# Substitutions in a minibinder against LYR motif-containing protein 5

The target is LYR motif-containing protein 5, from bilaterian animals. Its binding site is a mostly helical surface with an adjoining loop, mixing hydrophobic and charged side chains.

Target sequence: MAGNMRPQVIQLYKTLLHLGKDYPKGYDYFRGKLKAAFLKNKDVRDEKEIELLLGRGQYIVKELEALYMLKKYRTLKRRYYPN

The starting design is a 94-residue minibinder: EEKKTEKLTAGDKEYILEVITNKKTATITLYRNGKKIFEETYENKSKDKNKEFSKNEIADKVISAFISAHIELSISGIFDFDITKLVIKFLNSQ

Computed backbone of the complex, before any changes:
Amino acid sequence: MAGNMRPQVIQLYKTLLHLGKDYPKGYDYFRGKLKAAFLKNKDVRDEKEIELLLGRGQYIVKELEALYMLKKYRTLKRRYYPN
Amino acid sequence: EEKKTEKLTAGDKEYILEVITNKKTATITLYRNGKKIFEETYENKSKDKNKEFSKNEIADKVISAFISAHIELSISGIFDFDITKLVIKFLNSQ
Repeated sequence: MAGNMRPQVIQLYKTLLHLGKDYPKGYDYFRGKLKAAFLKNKDVRDEKEIELLLGRGQYIVKELEALYMLKKYRTLKRRYYPN
Repeated sequence: EEKKTEKLTAGDKEYILEVITNKKTATITLYRNGKKIFEETYENKSKDKNKEFSKNEIADKVISAFISAHIELSISGIFDFDITKLVIKFLNSQ
């Protein structure tokens, strides 16, 4: 039970991999860092600690989405309104 | 050489974004309570050695530096401030 990969952990990993496709240092670099982070926590069994780690992961998703959107907005702004 | 800073407080932690530019480089440093958390340096790719970074170039490098550092900062447990808010605050202060 606690040693098994939960569906929420799997979905978080997949979501982060997708966000890493446009990572500035490259997808392979991002994937390596992400894999290392998940392996570092692979033996966590405490339910409260797992919930904390899932919350941290969702925060990462939200922050990366915001930063990518900011970058995209600035690129589009320069393209259509070059000052 | 120019130096621009922006600050955000989260609980008992003070985060300072420092951007130092000259004709050769732009260095983006994040401090937490005075301790350096990350530092990224970007070279000026302009062929005109006298041309400084534009405000748009600096903004793009700040965003890229935070995206690049984000996953390691988050894994290290530095969750107690809104990175996007600090970045936006800096961009608006230029």

All structures and binding changes described here come from computation, not measurement. Each design is built on, and compared with, the best so far, called the working design. Substituted residues always belong to the binder, and the partners they touch belong to the target.

1. F66Y adds a hydroxyl to Phe66, which sits in the binder's first helix and grazes target Leu67. The variant looks like a far worse binder than the starting design in the prediction. No reliable bound arrangement emerges, but a larger, more polar ring may be hard to accommodate beside the leucine.

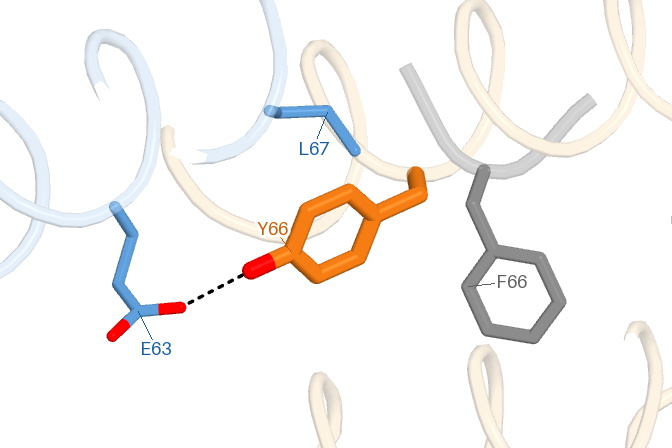
F66Y near target Glu63 and Leu67, with the old side chain gray, the new one orange and target residues blue. Dashes in these pictures mark polar contacts in a single prediction; a bond that most other predictions lack is treated as absent in the text.

2. L91W enlarges Leu91, a second-helix residue resting against target Leu70. The predicted verdict is an impaired binder, so the starting design stays. The binder's placement becomes uncertain, leaving no contacts to explain the loss.

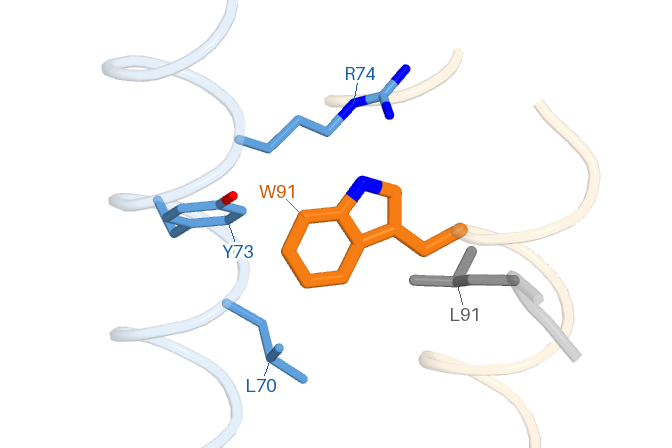
L91W with target Leu70, Tyr73 and Arg74.

3. G77D puts an acid in place of loop residue Gly77, which lightly brushes target Arg56. Bearing this substitution, the binder is predicted to bind with about unchanged strength, and it is not kept. Asp77 finds no lasting partner, suggesting that a nearby opposite charge does not guarantee a salt bridge.

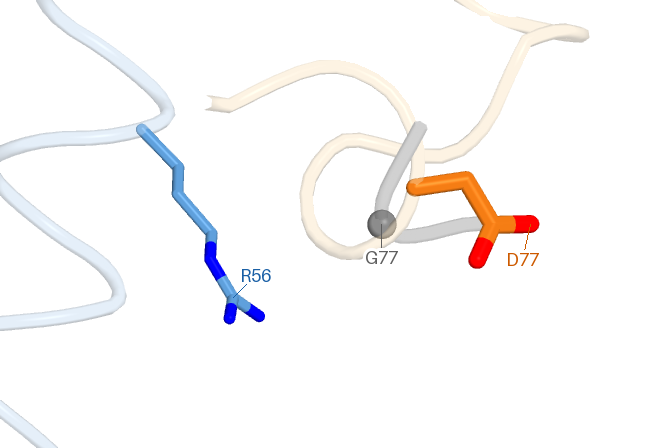
G77D beside target Arg56.

4. F66A removes the ring of Phe66, which only skims target Leu67. The modelled variant looks like a better binder and becomes the working design. Ala66 packs against Leu67, while binder His70 gains a hydrogen bond to the backbone of target Ile60 and binder Ile71 reaches target Tyr23. Some other contacts are lost, but the small side chain probably lets the helix seat better.

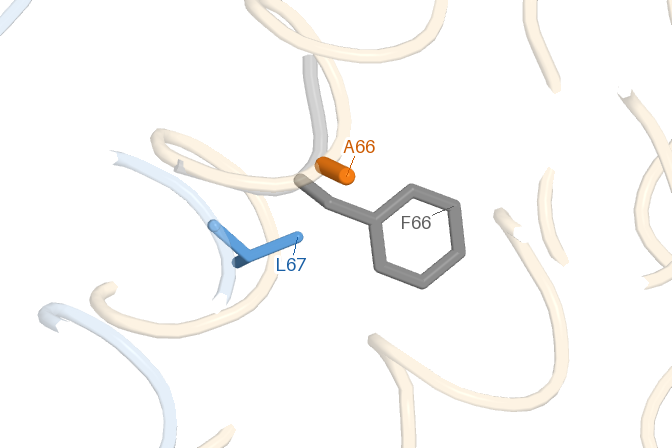
F66A beside target Leu67.

5. E72Y replaces first-helix Glu72, in marginal contact with target Tyr29, with an aromatic residue. The computed verdict is an impaired binder. Tyr72 holds no steady contact, and losing a negative charge near the target's lysines may be the cost.

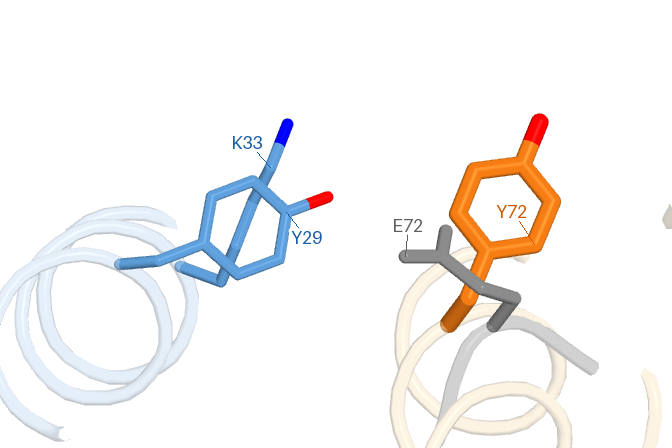
E72Y with target Tyr29 and Lys33.

6. L91W is now made alongside Ala66, where Leu91 only grazes target Leu70 and Arg74. With this substitution, the binder is expected to bind about as strongly as the working design, which keeps its leucine. Trp91 packs against both residues, but binder Ala66 loses its packing on target Leu67, perhaps offsetting the gain. Comparison with design 2 suggests that a substitution's effect depends on the surrounding sequence.

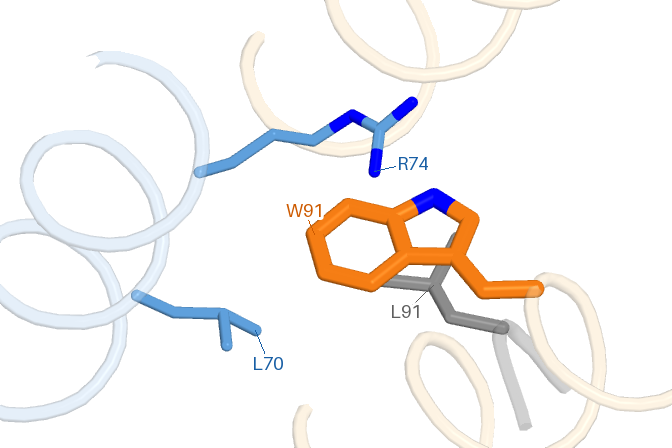
L91W with target Leu70 and Arg74.

7. H70Y, D82N and I83S come together. First-helix His70 lies against target Tyr59, Ile60, Glu63 and Leu64 and hydrogen-bonds to the Ile60 backbone; loop residue Asp82 sits near the like-charged Glu63; second-helix Ile83 brushes Glu63 and Leu67. The variant looks like a worse binder in the prediction. Ser83 hydrogen-bonds to Glu63 and Asn82 makes only faint contact, while Tyr70 loses the backbone bond and the Leu64 packing. Those losses may matter, though the three effects cannot be separated.

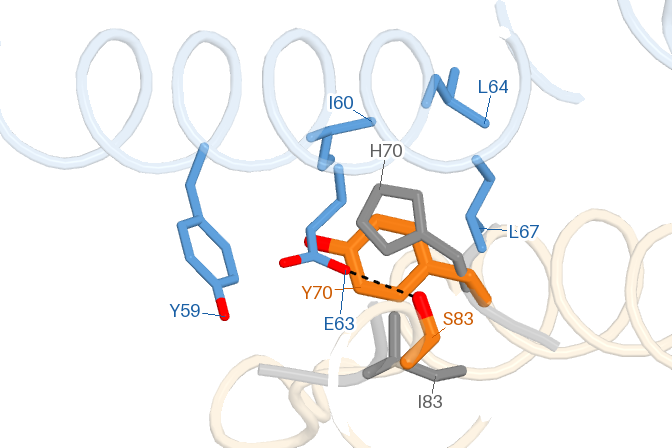
H70Y and I83S with target Tyr59, Ile60, Glu63, Leu64 and Leu67.

8. S68I replaces first-helix Ser68, which just reaches the target loop at Tyr23, Pro24 and Lys25. The predicted verdict is a greatly improved binder, and S68I joins F66A in the working design. Ile68 packs against Pro24 and Lys25. The proline ring and the lysine's hydrocarbon stem probably offer a nonpolar surface that serine is too small and polar to cover.

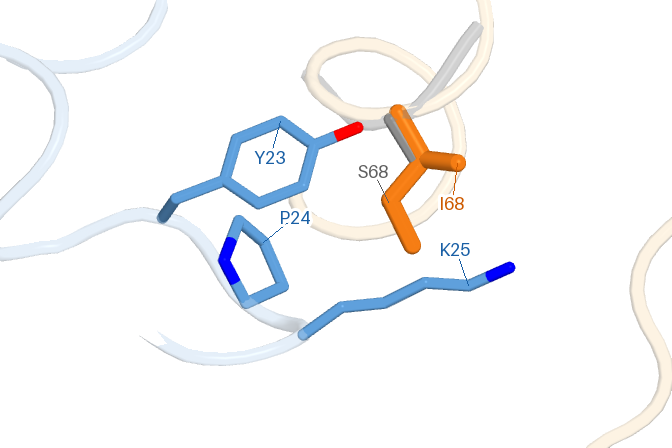
S68I with target Tyr23, Pro24 and Lys25.

9. I71F puts a ring in place of first-helix Ile71, which contacts target Tyr23 and Phe30. Bearing it, the binder has about the same predicted affinity, and the working design stands. Phe71 additionally reaches Lys33 and Leu34, but binder Phe79 loses its packing on target Ile60, so gains and losses may cancel.

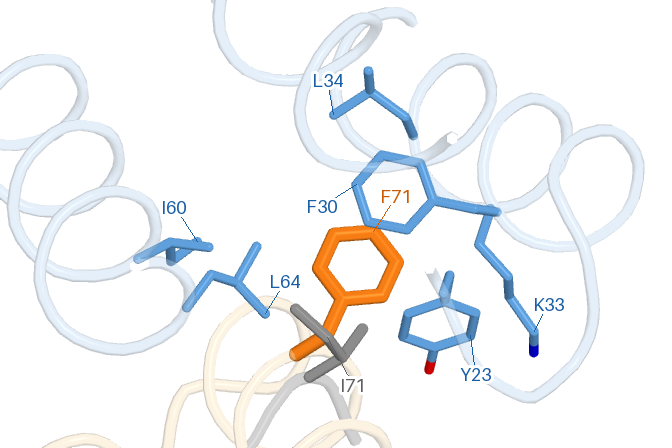
I71F among target Tyr23, Phe30, Lys33, Leu34, Ile60 and Leu64.

10. D80I makes a hydrophobic residue of Asp80, which lies in a loop without a stable target partner. The modelled variant looks like neither a better nor a worse binder and is set aside. Ile80 only skims target Tyr59, probably burying too little surface to matter.

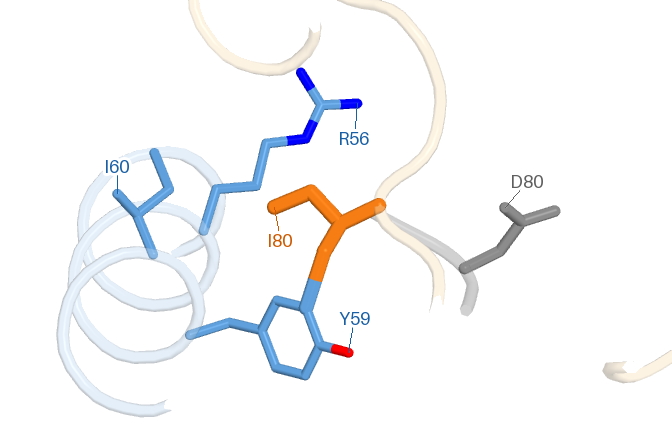
D80I near target Arg56, Tyr59 and Ile60, with the old binder overlaid on the new pose.

11. A66W, I67M and H70I all alter the first helix. Ala66 touches target Leu67; Ile67 nestles against Tyr23, Pro24, Leu67 and Tyr68; His70 holds its contacts around Ile60. The computed verdict is a severely impaired binder. Trp66 still meets Leu67, Met67 trades packing on Tyr23 for a backbone hydrogen bond, and Ile70 loses Tyr59 and the bond to Ile60. Renewed bulk at 66 and the missing histidine are plausible causes, though neither is isolated.

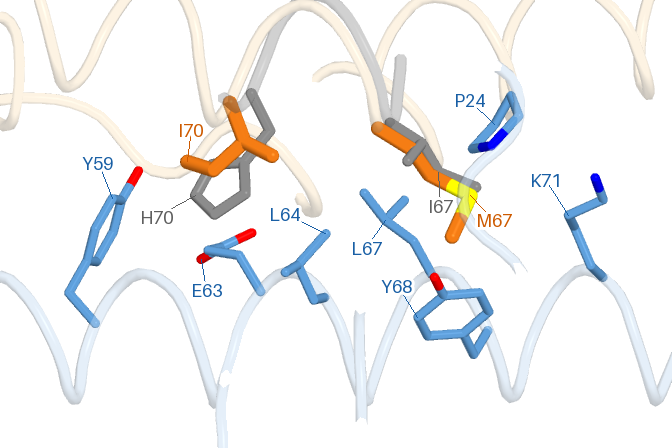
I67M and H70I with target Pro24, Tyr59, Glu63, Leu64, Leu67, Tyr68 and Lys71.

12. S64I enlarges first-helix Ser64, which rests on target Pro24. The binder is predicted to bind with essentially unchanged strength, so serine stays. Ile64 keeps Pro24 and adds Lys71, but this extra nonpolar contact apparently brings little.

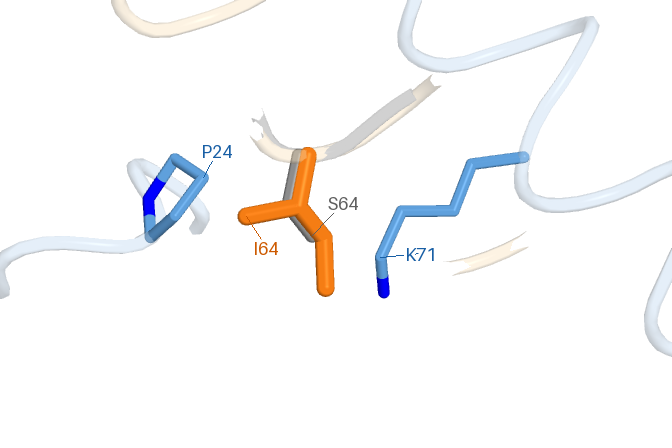
S64I with target Pro24 and Lys71.

13. I75V shortens first-helix Ile75, which leans on target Lys33. In the prediction, the variant looks no better or worse than the working design and is not adopted. Val75 makes no persistent contact, suggesting that this packing contributes little.

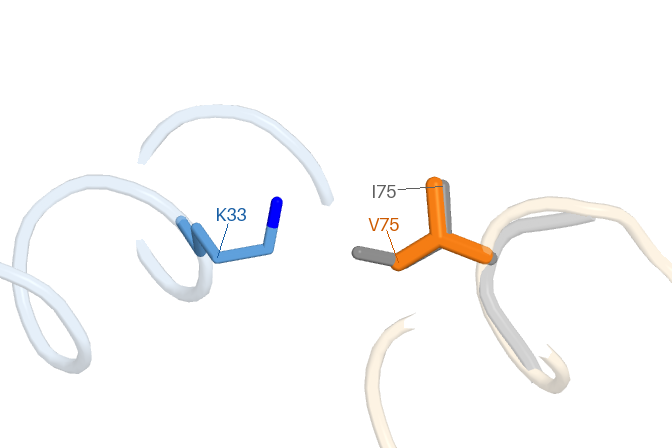
I75V beside target Lys33.

14. N56S, E72I and F79Q span the interface. In the first helix, Asn56 hydrogen-bonds to target Arg74 and touches Arg78, and Glu72 forms a salt bridge with Lys25; loop residue Phe79 covers Arg56, Tyr59 and Ile60. The predicted verdict is a greatly impaired binder. Ser56 bonds to Arg74 and Arg78, Ile72 gives up the salt bridge, and Gln79 bonds to the Arg56 backbone but leaves Ile60. Binder Ile68 also loses Pro24 and Lys25, so a loosened hold on the target loop may contribute, though no single substitution can be blamed.

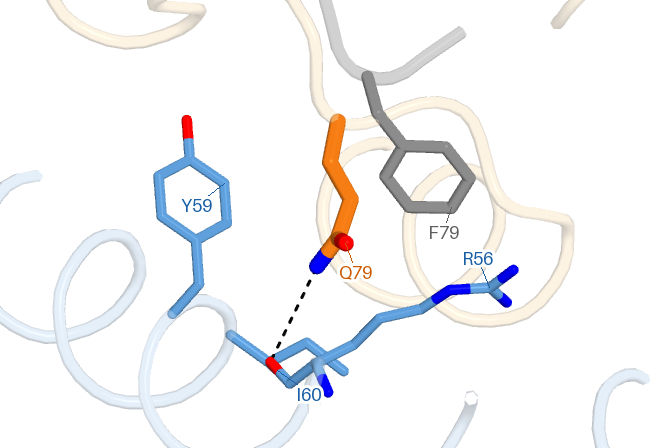
F79Q with target Arg56, Tyr59 and Ile60.

15. I71L moves the branch point of Ile71, which lies against target Tyr23 and Phe30. With leucine, the binder is expected to bind about as strongly, and the working design is unchanged. Leu71 keeps both partners, so this patch seems to accept several hydrophobic shapes.

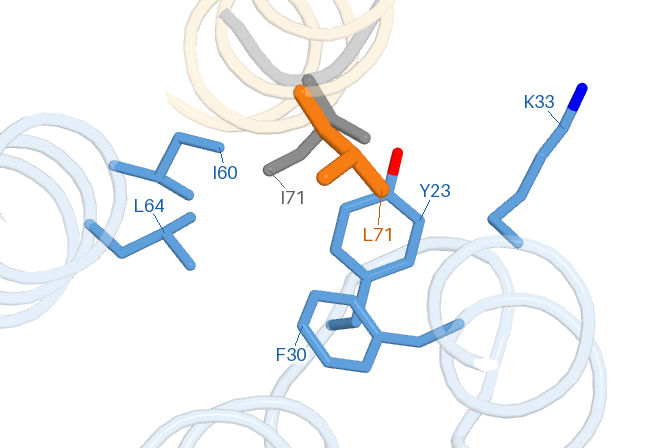
I71L among target Tyr23, Phe30, Lys33, Ile60 and Leu64.

16. D82G removes the side chain of loop residue Asp82, close to the similarly charged target Glu63. The modelled variant looks like an equivalent binder and is not carried forward. Gly82 scarcely meets Glu63. Either the repulsion is mild, or added loop flexibility may offset its relief.

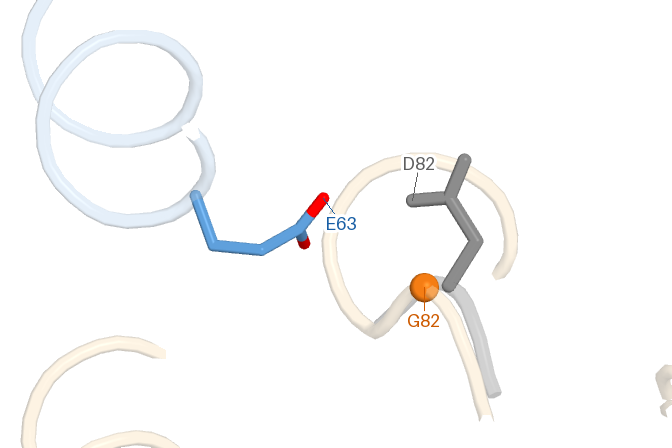
D82G beside target Glu63.

17. S64D, I71F and D80I are combined. Ser64 touches target Pro24, Ile71 touches Tyr23 and Phe30, and Asp80 has no regular partner. The predicted verdict is an improved binder, which becomes the working design. Asp64 keeps Pro24 and forms a salt bridge with Lys71, Phe71 extends to Lys33 and Leu34, and the Ile80 backbone hydrogen-bonds to Tyr59. Since I71F and D80I each change little alone, the salt bridge is a tempting explanation, but S64D is never tried alone and the three may cooperate.

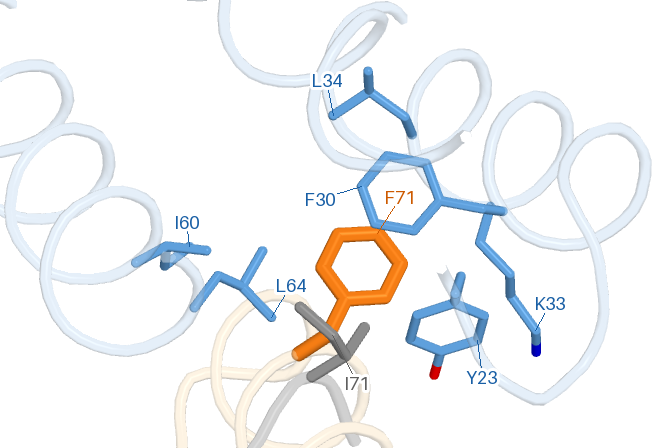
I71F with target Tyr23, Phe30, Lys33, Leu34, Ile60 and Leu64.

Design 17 is the best overall. It carries S64D, F66A, S68I, I71F and D80I, has a confidently modelled interface, and is predicted to bind far better than the start.

Its sequence: EEKKTEKLTAGDKEYILEVITNKKTATITLYRNGKKIFEETYENKSKDKNKEFSKNEIADKVIDAAIIAHFELSISGIFIFDITKLVIKFLNSQ

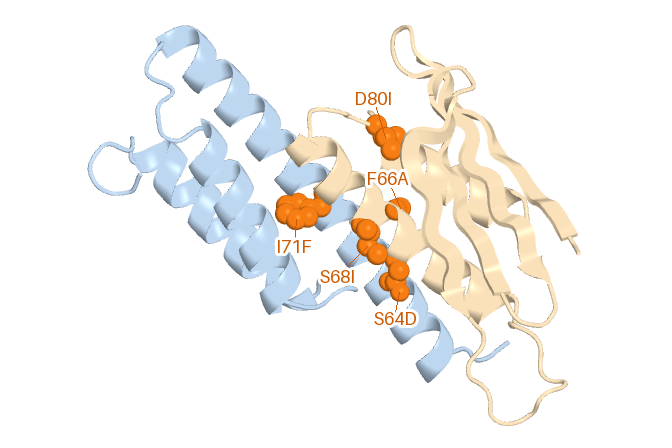
The whole final complex, with the target pale blue, the binder pale orange and side chains that differ from the start as orange spheres.

Against this target, the predictions favor a helix with a hydrophobic middle and well-placed acids. The clearest preferences are a small residue at binder position 66, facing target Leu67, and a hydrophobic one such as isoleucine at 68, against target Pro24 and Lys25. Binder Ile67 and a hydrophobic residue at 71 complete the nonpolar face, while binder His70 combines packing with a hydrogen bond to the target backbone. Around them, binder Glu40 and Glu72 pair with target Lys25, Asp60 with target Arg74 and Arg78, and Asp64 with target Lys71, although most of these pairings are not tested individually.

Single substitutions at binder positions 75, 77, 80 and 82 make little predicted difference. The predictions argue against aromatic bulk at 66 and tyrosine at 72, and show no benefit from tryptophan at 91. Less certainly, because the evidence comes from combined substitutions, they also discourage replacing binder His70 or disturbing the contacts with the target loop from Tyr23 to Lys25.